# Fitting an antibody to a charged surface of a histidine kinase

A surface rich in charged side chains poses a chemical problem: a binder must displace their water and pay for it with well-placed hydrogen bonds and salt bridges, while covering whatever nonpolar surface is available. The site considered here, on a bacterial histidine kinase (possibly a single domain of it), mixed acids and arginines with prolines, glycines and hydrophobic residues, mostly in loops and strands. The binder was an antibody Fv. All structures and outcomes were computed predictions, and binding was never measured.

Target sequence: MPRISDKVATAVYRITQESLTNVARHSGASRVDVFLRADDGALLLTVEDDGRGFDPDRLGESGGLGVIGMRERASLIGGTLSIGSRPGGGVRIDLNVPLDVAQGEPA

Starting antibody: VH: EVQLQQSGAELVKPGASVKLSCKASGYTFTEYYLHWVKQRPGRGLEWIGRINPRNGEAKYNLKFKSKATLTVDKPSSTAYMQLSSLTSEDSAVYYCARLSSDYRNPSSYWGQGTTLTVSS VL: QAVVTQESALTTSPGETVTLTCRSSTGAITTSNYVNWVQEKPRHLFTGLIGGTSNRIPGVPARFSGSLIGNKAALTITGAQTEDEAIYFCALRTEDTLVFGGGTKLTVL

In silico complex, binder last:
Amino acid sequence: MPRISDKVATAVYRITQESLTNVARHSGASRVDVFLRADDGALLLTVEDDGRGFDPDRLGESGGLGVIGMRERASLIGGTLSIGSRPGGGVRIDLNVPLDVAQGEPA
Amino acid sequence: EVQLQQSGAELVKPGASVKLSCKASGYTFTEYYLHWVKQRPGRGLEWIGRINPRNGEAKYNLKFKSKATLTVDKPSSTAYMQLSSLTSEDSAVYYCARLSSDYRNPSSYWGQGTTLTVSS
Amino acid sequence: QAVVTQESALTTSPGETVTLTCRSSTGAITTSNYVNWVQEKPRHLFTGLIGGTSNRIPGVPARFSGSLIGNKAALTITGAQTEDEAIYFCALRTEDTLVFGGGTKLTVL
Repeated sequence: MPRISDKVATAVYRITQESLTNVARHSGASRVDVFLRADDGALLLTVEDDGRGFDPDRLGESGGLGVIGMRERASLIGGTLSIGSRPGGGVRIDLNVPLDVAQGEPA
Repeated sequence: EVQLQQSGAELVKPGASVKLSCKASGYTFTEYYLHWVKQRPGRGLEWIGRINPRNGEAKYNLKFKSKATLTVDKPSSTAYMQLSSLTSEDSAVYYCARLSSDYRNPSSYWGQGTTLTVSS
Repeated sequence: QAVVTQESALTTSPGETVTLTCRSSTGAITTSNYVNWVQEKPRHLFTGLIGGTSNRIPGVPARFSGSLIGNKAALTITGAQTEDEAIYFCALRTEDTLVFGGGTKLTVL
């Protein structure tokens, strides 16, 4: 794992935490997988569950609040966040941060 | 059974305004966004906007932002679209639609459409 | 701002497999676009087929399937039937907006 700035590390932690909260409270999932890796010049976070999925037209449980906040956090660190349905069900969240941005100021 | 019942056809003059309605039944009105769509012959479908029926917040296609105003009346489970400063370009069939991309029970419910004719 | 492009017309025959595509001007279509497919038949009869890229709506025949192929979304009809002659629209979600394609007229001869 390459060296990551404190700002980026904090954002990745908060996005992971919020993603896991969504799984625990809303998805009905029996499994969640979290992957953090560096690949092809980017820091990549994936959170993936086997639950009922996120429905962008349904208000209430997932009324967009957590997703909006996660996208904003991603943007503040120069990254991009995507959320979508997995083939076969569930939700997949991907955060991509270019490594030249993720490394920021040297420690 | 989910139903979206739209108001009847309208014949109006240029420059006037009109208010179209969409009454929802068979589901909890405040649980889903409701979309509005325009169709002209040979022009396909154009998304006008959607409304959050819980708080009344609307999001519009930029093309329609000065043309359409979306509102709801929660007690009657009815959504409205007001179209202003009408021109012949506004002559179309207008639909309300409730969509869902839920993995287990996706859905796509469309109203029957309201024909608007703007005639000079 | 996105422009969504579909084939204007396609012709197939009963029993054949046909694939309709949907392409975005802003880049690859992903599961984050929650692609919807809807069928229009005469007299403005709209029937939803697919939601969320690949989720078949209950009651829709199994011959209809949705997928992502390369950078595009696809609706595949495996074993087309004469009643499948219709106009097919895709719709993409981009953030809080929805963008329809121009529609594909499918003729079944």

Residues were numbered sequentially along each chain, without an antibody numbering scheme. In the starting model, the heavy chain met target Asp55, Asp57, Arg58 and Leu59, while the light chain reached target Phe54, Pro56, Asp57 and Ile83.

## 1. Light E95M

Light E95M, in CDR-L3, was predicted to be neutral. The glutamate had made no steady target contact, whereas the methionine lay against target Arg71. That added contact brought no evident advantage, so the starting design was retained.

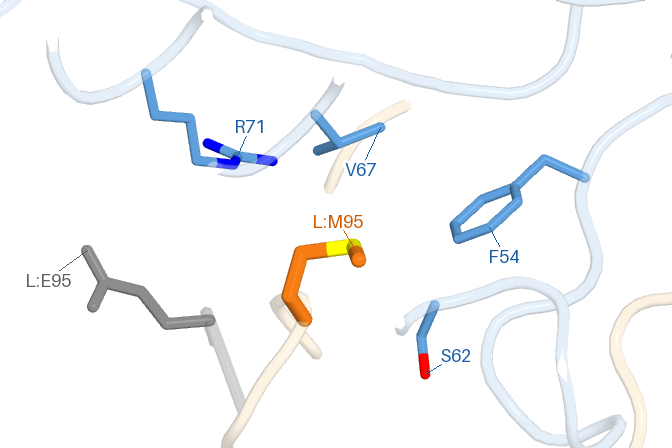
Light E95M, with the old side chain in gray, the new one in orange, and target Phe54, Ser62, Val67 and Arg71 in blue. Dashes in these pictures mark polar contacts in a single prediction; some don't hold up in repeat predictions, and the text doesn't count them.

## 2. Light T31I

With light T31I, in CDR-L1, predicted affinity held steady. Threonine had only grazed target Gly84 and Ser85, and the larger isoleucine rested against both. Extra hydrocarbon apparently offered little beside these small residues, and the mutation was dropped.

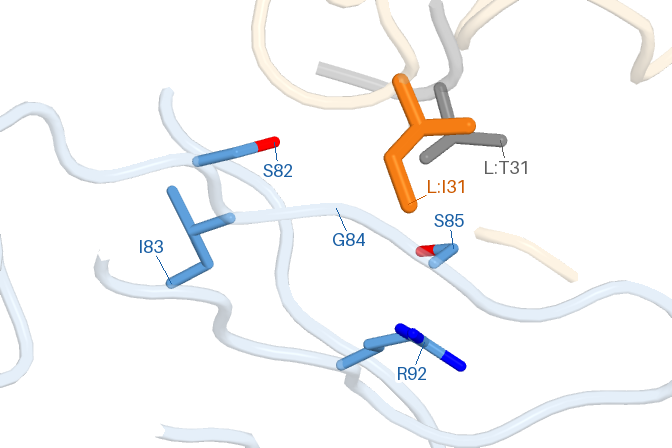
Light T31I beside target Ile83, Gly84 and Ser85.

## 3. Heavy H35K

The CDR-H1 mutation heavy H35K left predicted binding about the same. A hydrogen bond to target Asp57 became a salt bridge, and light Arg93 gained a hydrogen bond to the backbone of target Pro56. The cost of desolvating lysine may have cancelled these gains. Histidine stayed.

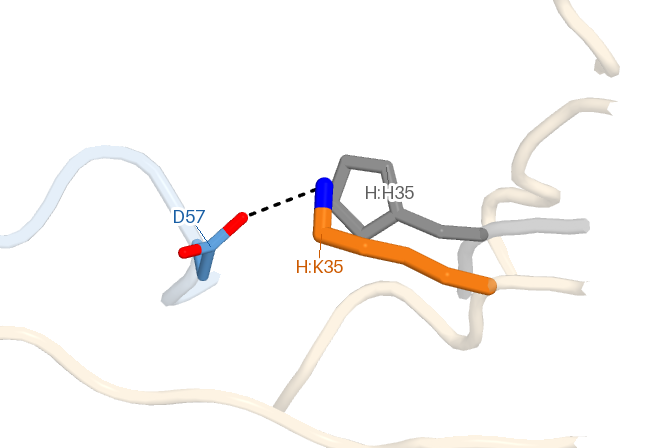
Heavy H35K with target Asp57.

## 4. Light Y34A

Light Y34A, in CDR-L1, was predicted to boost binding, and this variant became the best design so far. Tyrosine had leaned on target Phe54 and Pro56, while alanine only brushed target Pro56, Ser85 and Arg86.

The antibody also shifted. Heavy Tyr33 reached target Pro56, heavy Tyr103 moved from target Gly88 and Gly89 to Pro87, and light Ala28 gained a backbone hydrogen bond with target Arg92. Removing the bulky ring probably let the other loops settle more favorably.

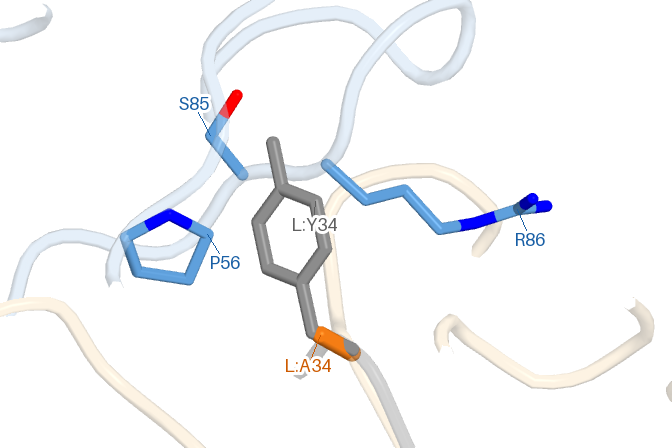
Light Y34A near target Pro56, Ser85 and Arg86, with the old antibody superimposed on the new pose.

## 5. Heavy Y103L

Predicted affinity hardly moved with heavy Y103L, in CDR-H3, and it was not kept. Leucine covered target Pro87 as tyrosine had, suggesting that this contact needed no aromatic ring. Elsewhere, light Ser54 gained a hydrogen bond to target Arg86, while CDR-L1 lost contacts with target Glu48 and Arg92.

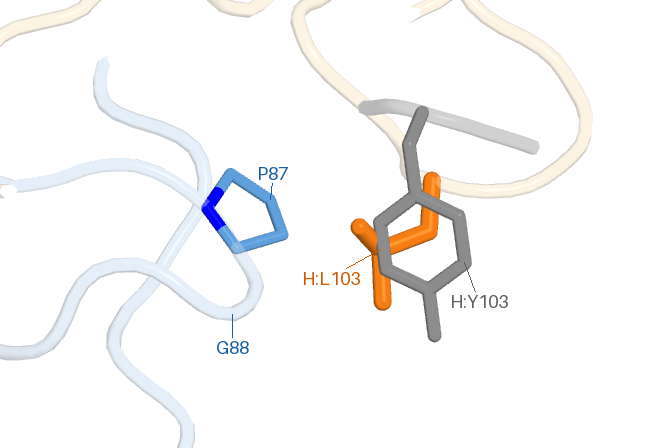
Heavy Y103L beside target Pro87 and Gly88.

## 6. Light E95M

Light E95M, now made on top of light Y34A, was predicted to be beneficial and was carried forward. In the shifted pose, the glutamate had touched target Phe54 and Ile83, hydrogen-bonded to Ser62 and formed a salt bridge with Arg71. Methionine instead nestled against target Ser62, Val67 and Ile83, preserving a backbone hydrogen bond with Ile83.

Nonpolar packing seemingly outweighed both the lost polar bonds and a new like-charge approach between heavy Lys59 and target Arg71. The contrast with variant 1 showed how a mutation's value could depend on its background.

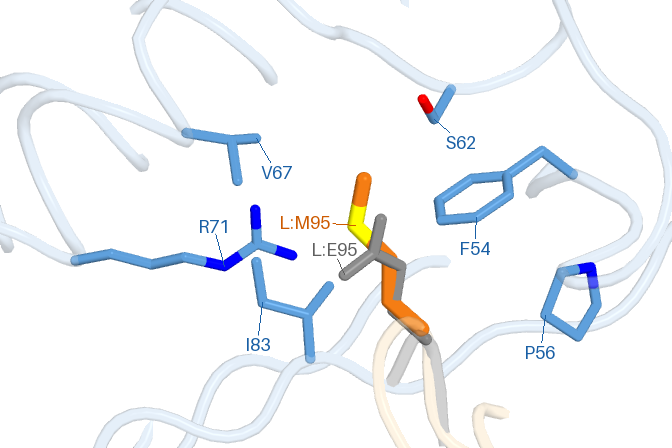
Light E95M among target Phe54, Ser62, Val67, Arg71 and Ile83.

## 7. Heavy Y33F

Heavy Y33F, in CDR-H1, was neutral in the prediction and was set aside. Phenylalanine retained the packing against target Pro56, Asp57 and Leu59, along with the backbone hydrogen bond to Asp57. The tyrosine hydroxyl therefore appeared dispensable.

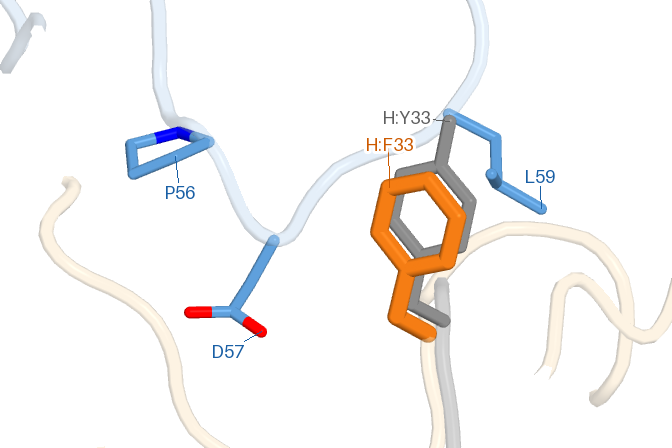
Heavy Y33F with target Pro56, Asp57 and Leu59.

## 8. Heavy T30N

No appreciable change in predicted binding followed heavy T30N, also in CDR-H1. Both side chains merely skimmed target Leu59, consistent with a peripheral position where one small polar residue could replace another. Threonine remained.

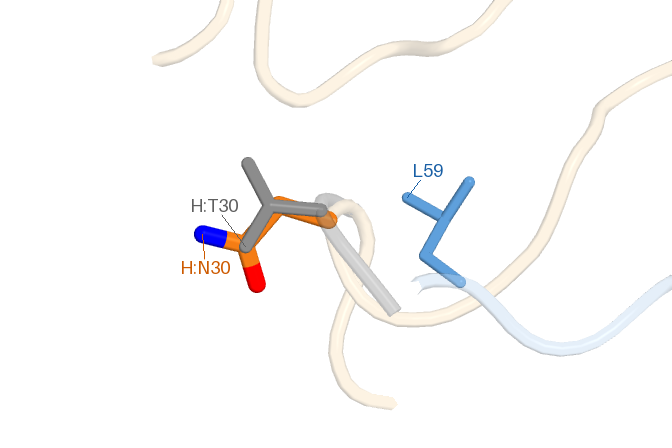
Heavy T30N near target Leu59.

## 9. Light D96Q

With light D96Q, in CDR-L3, predicted affinity fell, and the variant was discarded. Aspartate had formed a salt bridge with target Arg71, which the uncharged glutamine could only lie against. The lost charge pair was the likely cause, and a new hydrogen bond from light Thr30 to target Arg92 did not compensate.

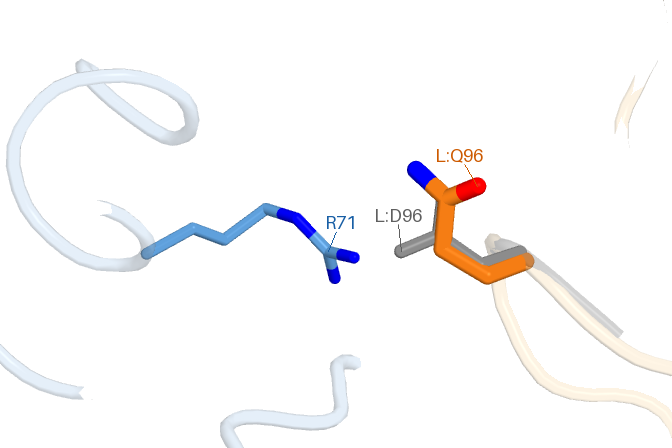
Light D96Q with target Arg71.

## 10. Heavy S100T

Heavy S100T, in CDR-H3, was predicted to diminish binding sharply, so serine stayed. Its hydroxyl had hydrogen-bonded to target Asp55, but threonine made only glancing contact with target Asp55 and Asp57. Although threonine also carries a hydroxyl, its extra methyl group may have prevented the required orientation.

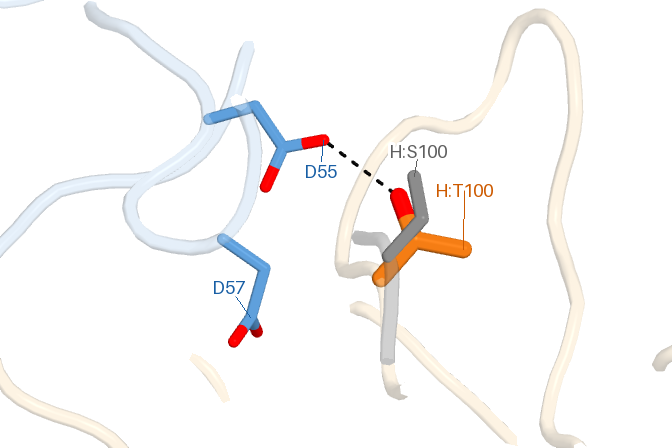
Heavy S100T beside target Asp55 and Asp57.

## 11. Heavy N52M

The CDR-H2 mutation heavy N52M was predicted to be strongly deleterious and was rejected. Asparagine had sat against target Leu59. With methionine the antibody could not be placed reliably, so no new contacts could be interpreted, though the longer side chain may have lacked room.

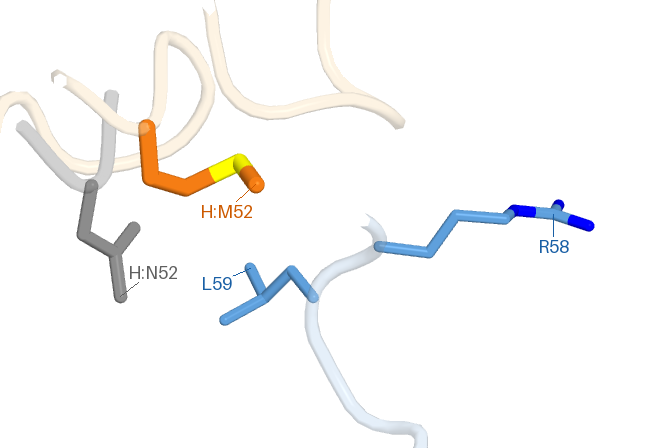
Heavy N52M with target Arg58 and Leu59.

## 12. Heavy Y32E

Predicted affinity fell steeply with heavy Y32E, in CDR-H1, and tyrosine was retained. Its ring had lain against target Arg58, whereas the glutamate variant gave no trustworthy binding geometry. An aromatic face can pair well with arginine, and an opposite charge was apparently no substitute.

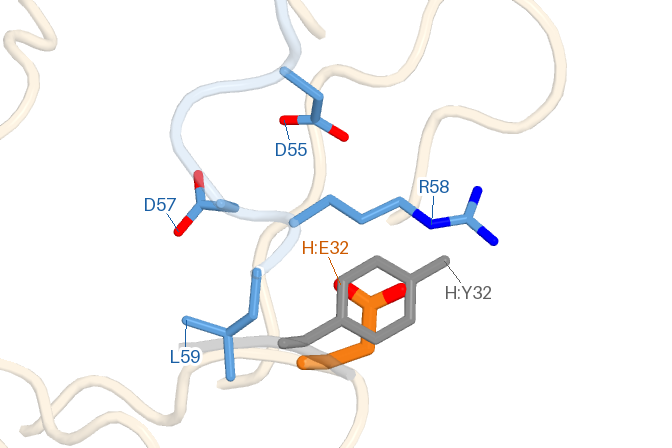
Heavy Y32E, overlaid on the earlier design's pose, with target Asp55, Asp57, Arg58 and Leu59.

## 13. Heavy L99F

Predicted affinity rose with heavy L99F, in CDR-H3, which joined light Y34A/E95M in the best design so far. Leucine and phenylalanine each made only marginal contact with target Asp57, so the contacts did not explain the gain.

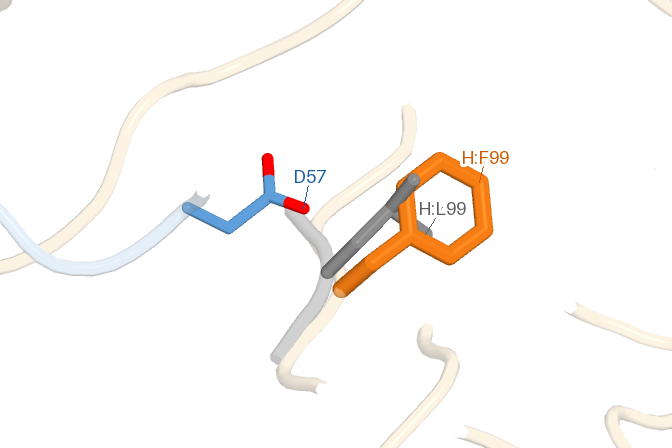
Heavy L99F near target Asp57.

## 14. Light D96N

Light D96N, in CDR-L3, was predicted to be deleterious and was not adopted. The salt bridge with target Arg71 gave way to a faint contact. Because asparagine nearly matches aspartate in shape, this result, together with light D96Q, pointed to the negative charge as the useful feature.

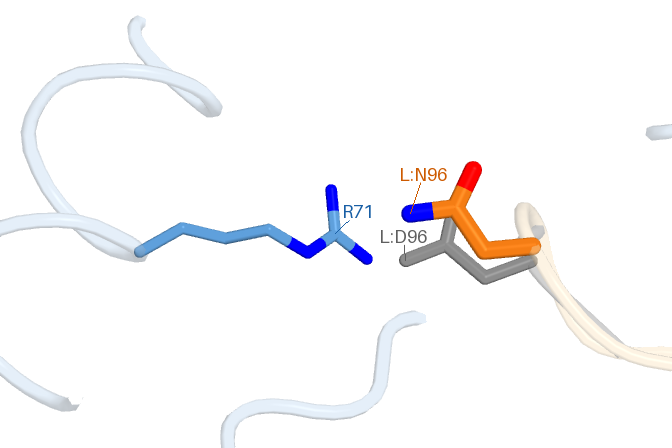
Light D96N with target Arg71.

## 15. Light T31H

Light T31H, in CDR-L1, was predicted to boost binding and was added to the best design so far. Histidine preserved threonine's backbone-mediated hydrogen bonds with target Arg86 and Gly89, but traded packing on Gly89 for contact with target Glu48 and Asp50.

A polar ring plausibly suited this acidic patch. Isoleucine had been tried here only before the pose shifted, so the two substitutions were not directly comparable.

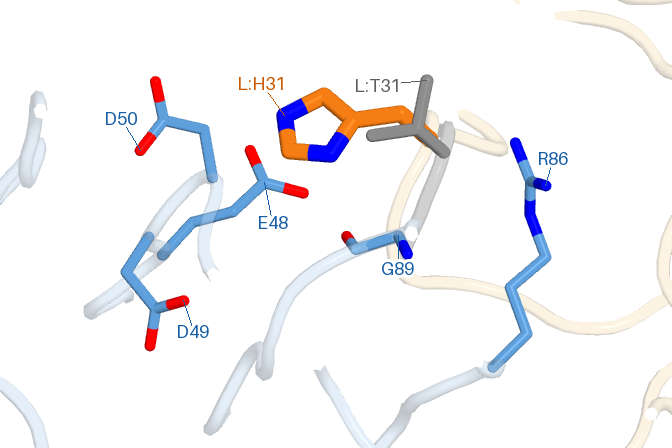
Light T31H among target Glu48, Asp50, Arg86 and Gly89.

## 16. Heavy N52S

Heavy N52S, in CDR-H2, made little difference to predicted affinity and was left out. Serine scarcely reached target Leu59, which asparagine had pressed against, and heavy Pro53 lost its contact with that leucine too. Alongside the methionine variant, this suggested that the position tolerated shrinking more readily than lengthening.

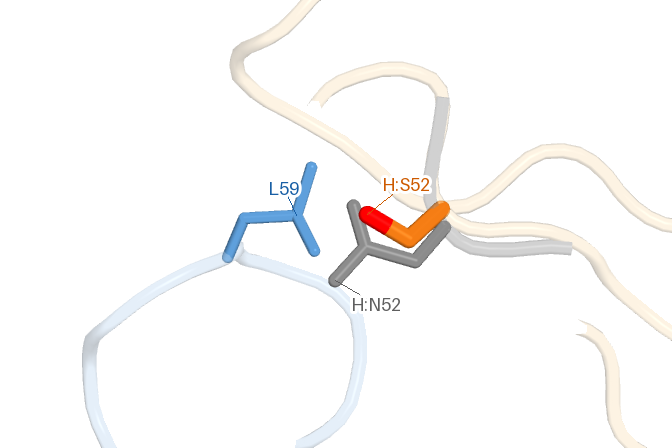
Heavy N52S beside target Leu59.

## 17. Heavy Y32F

The prediction for heavy Y32F, in CDR-H1, was neutral, and tyrosine stayed. Phenylalanine rested on target Arg58 as tyrosine had, and heavy Glu31 added packing on the same arginine. Read with heavy Y32E, this implied that the ring mattered much more than the hydroxyl.

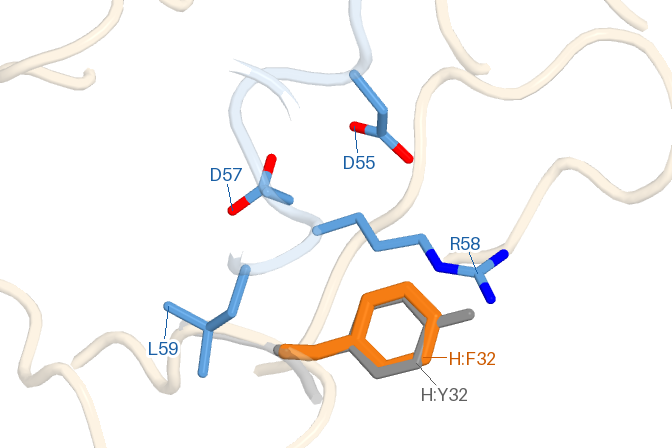
Heavy Y32F with target Asp55, Asp57, Arg58 and Leu59.

## 18. Light G52Y

Light G52Y, in CDR-L2, was predicted to diminish binding greatly and was discarded. Glycine had hardly touched target Arg86, while tyrosine packed against target Arg86 and Pro87 and hydrogen-bonded to their backbone.

However, light His31 lost contact with target Asp50, light Ser32 left target Val91, and light Asn33 lost its backbone hydrogen bond with target Arg86. The new ring probably won its contacts by displacing CDR-L1.

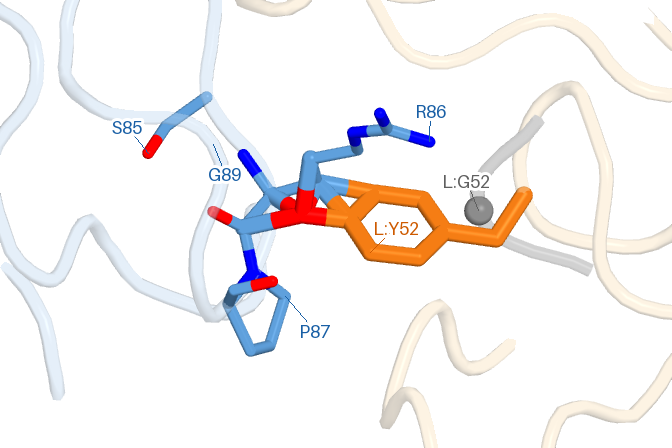
Light G52Y near target Ser85, Arg86, Pro87 and Gly89.

## The final design and what the target wanted

The best design overall combined light T31H/Y34A/E95M with heavy L99F. It was predicted to bind far better than the starting antibody, and its interface was modelled with confidence.

Final antibody: VH: EVQLQQSGAELVKPGASVKLSCKASGYTFTEYYLHWVKQRPGRGLEWIGRINPRNGEAKYNLKFKSKATLTVDKPSSTAYMQLSSLTSEDSAVYYCARFSSDYRNPSSYWGQGTTLTVSS VL: QAVVTQESALTTSPGETVTLTCRSSTGAITHSNAVNWVQEKPRHLFTGLIGGTSNRIPGVPARFSGSLIGNKAALTITGAQTEDEAIYFCALRTMDTLVFGGGTKLTVL

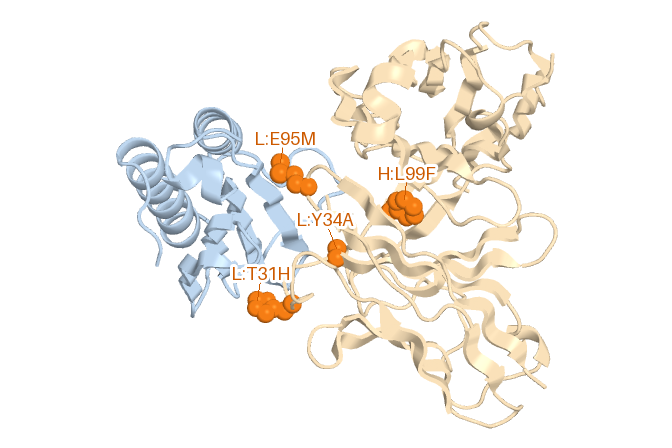
The final complex, with the target in pale blue, the antibody in pale orange and the side chains that differed from the start as orange spheres.

Along the target loop from Asp55 to Leu59, the predictions favored serine at heavy 100 for target Asp55, an aromatic ring at heavy 32 for target Arg58, and a compact residue at heavy 52 beside target Leu59. Tyrosine or phenylalanine served at heavy 33, while heavy His35 and light Arg93 supplied polar partners for target Asp57. Phenylalanine was preferred to leucine at heavy 99, for unclear reasons.

In the light chain, the predictions favored a small residue at 34. In the resulting pose, they favored histidine at light 31 beside target Glu48 and Asp50, methionine at light 95 against target Val67 and Ile83, and aspartate at light 96 opposite target Arg71.

They argued against neutralizing that aspartate, branching heavy Ser100, lengthening heavy Asn52, replacing heavy Tyr32 with an acid, or putting a large ring at light 52, where new contacts came at the expense of a neighboring loop.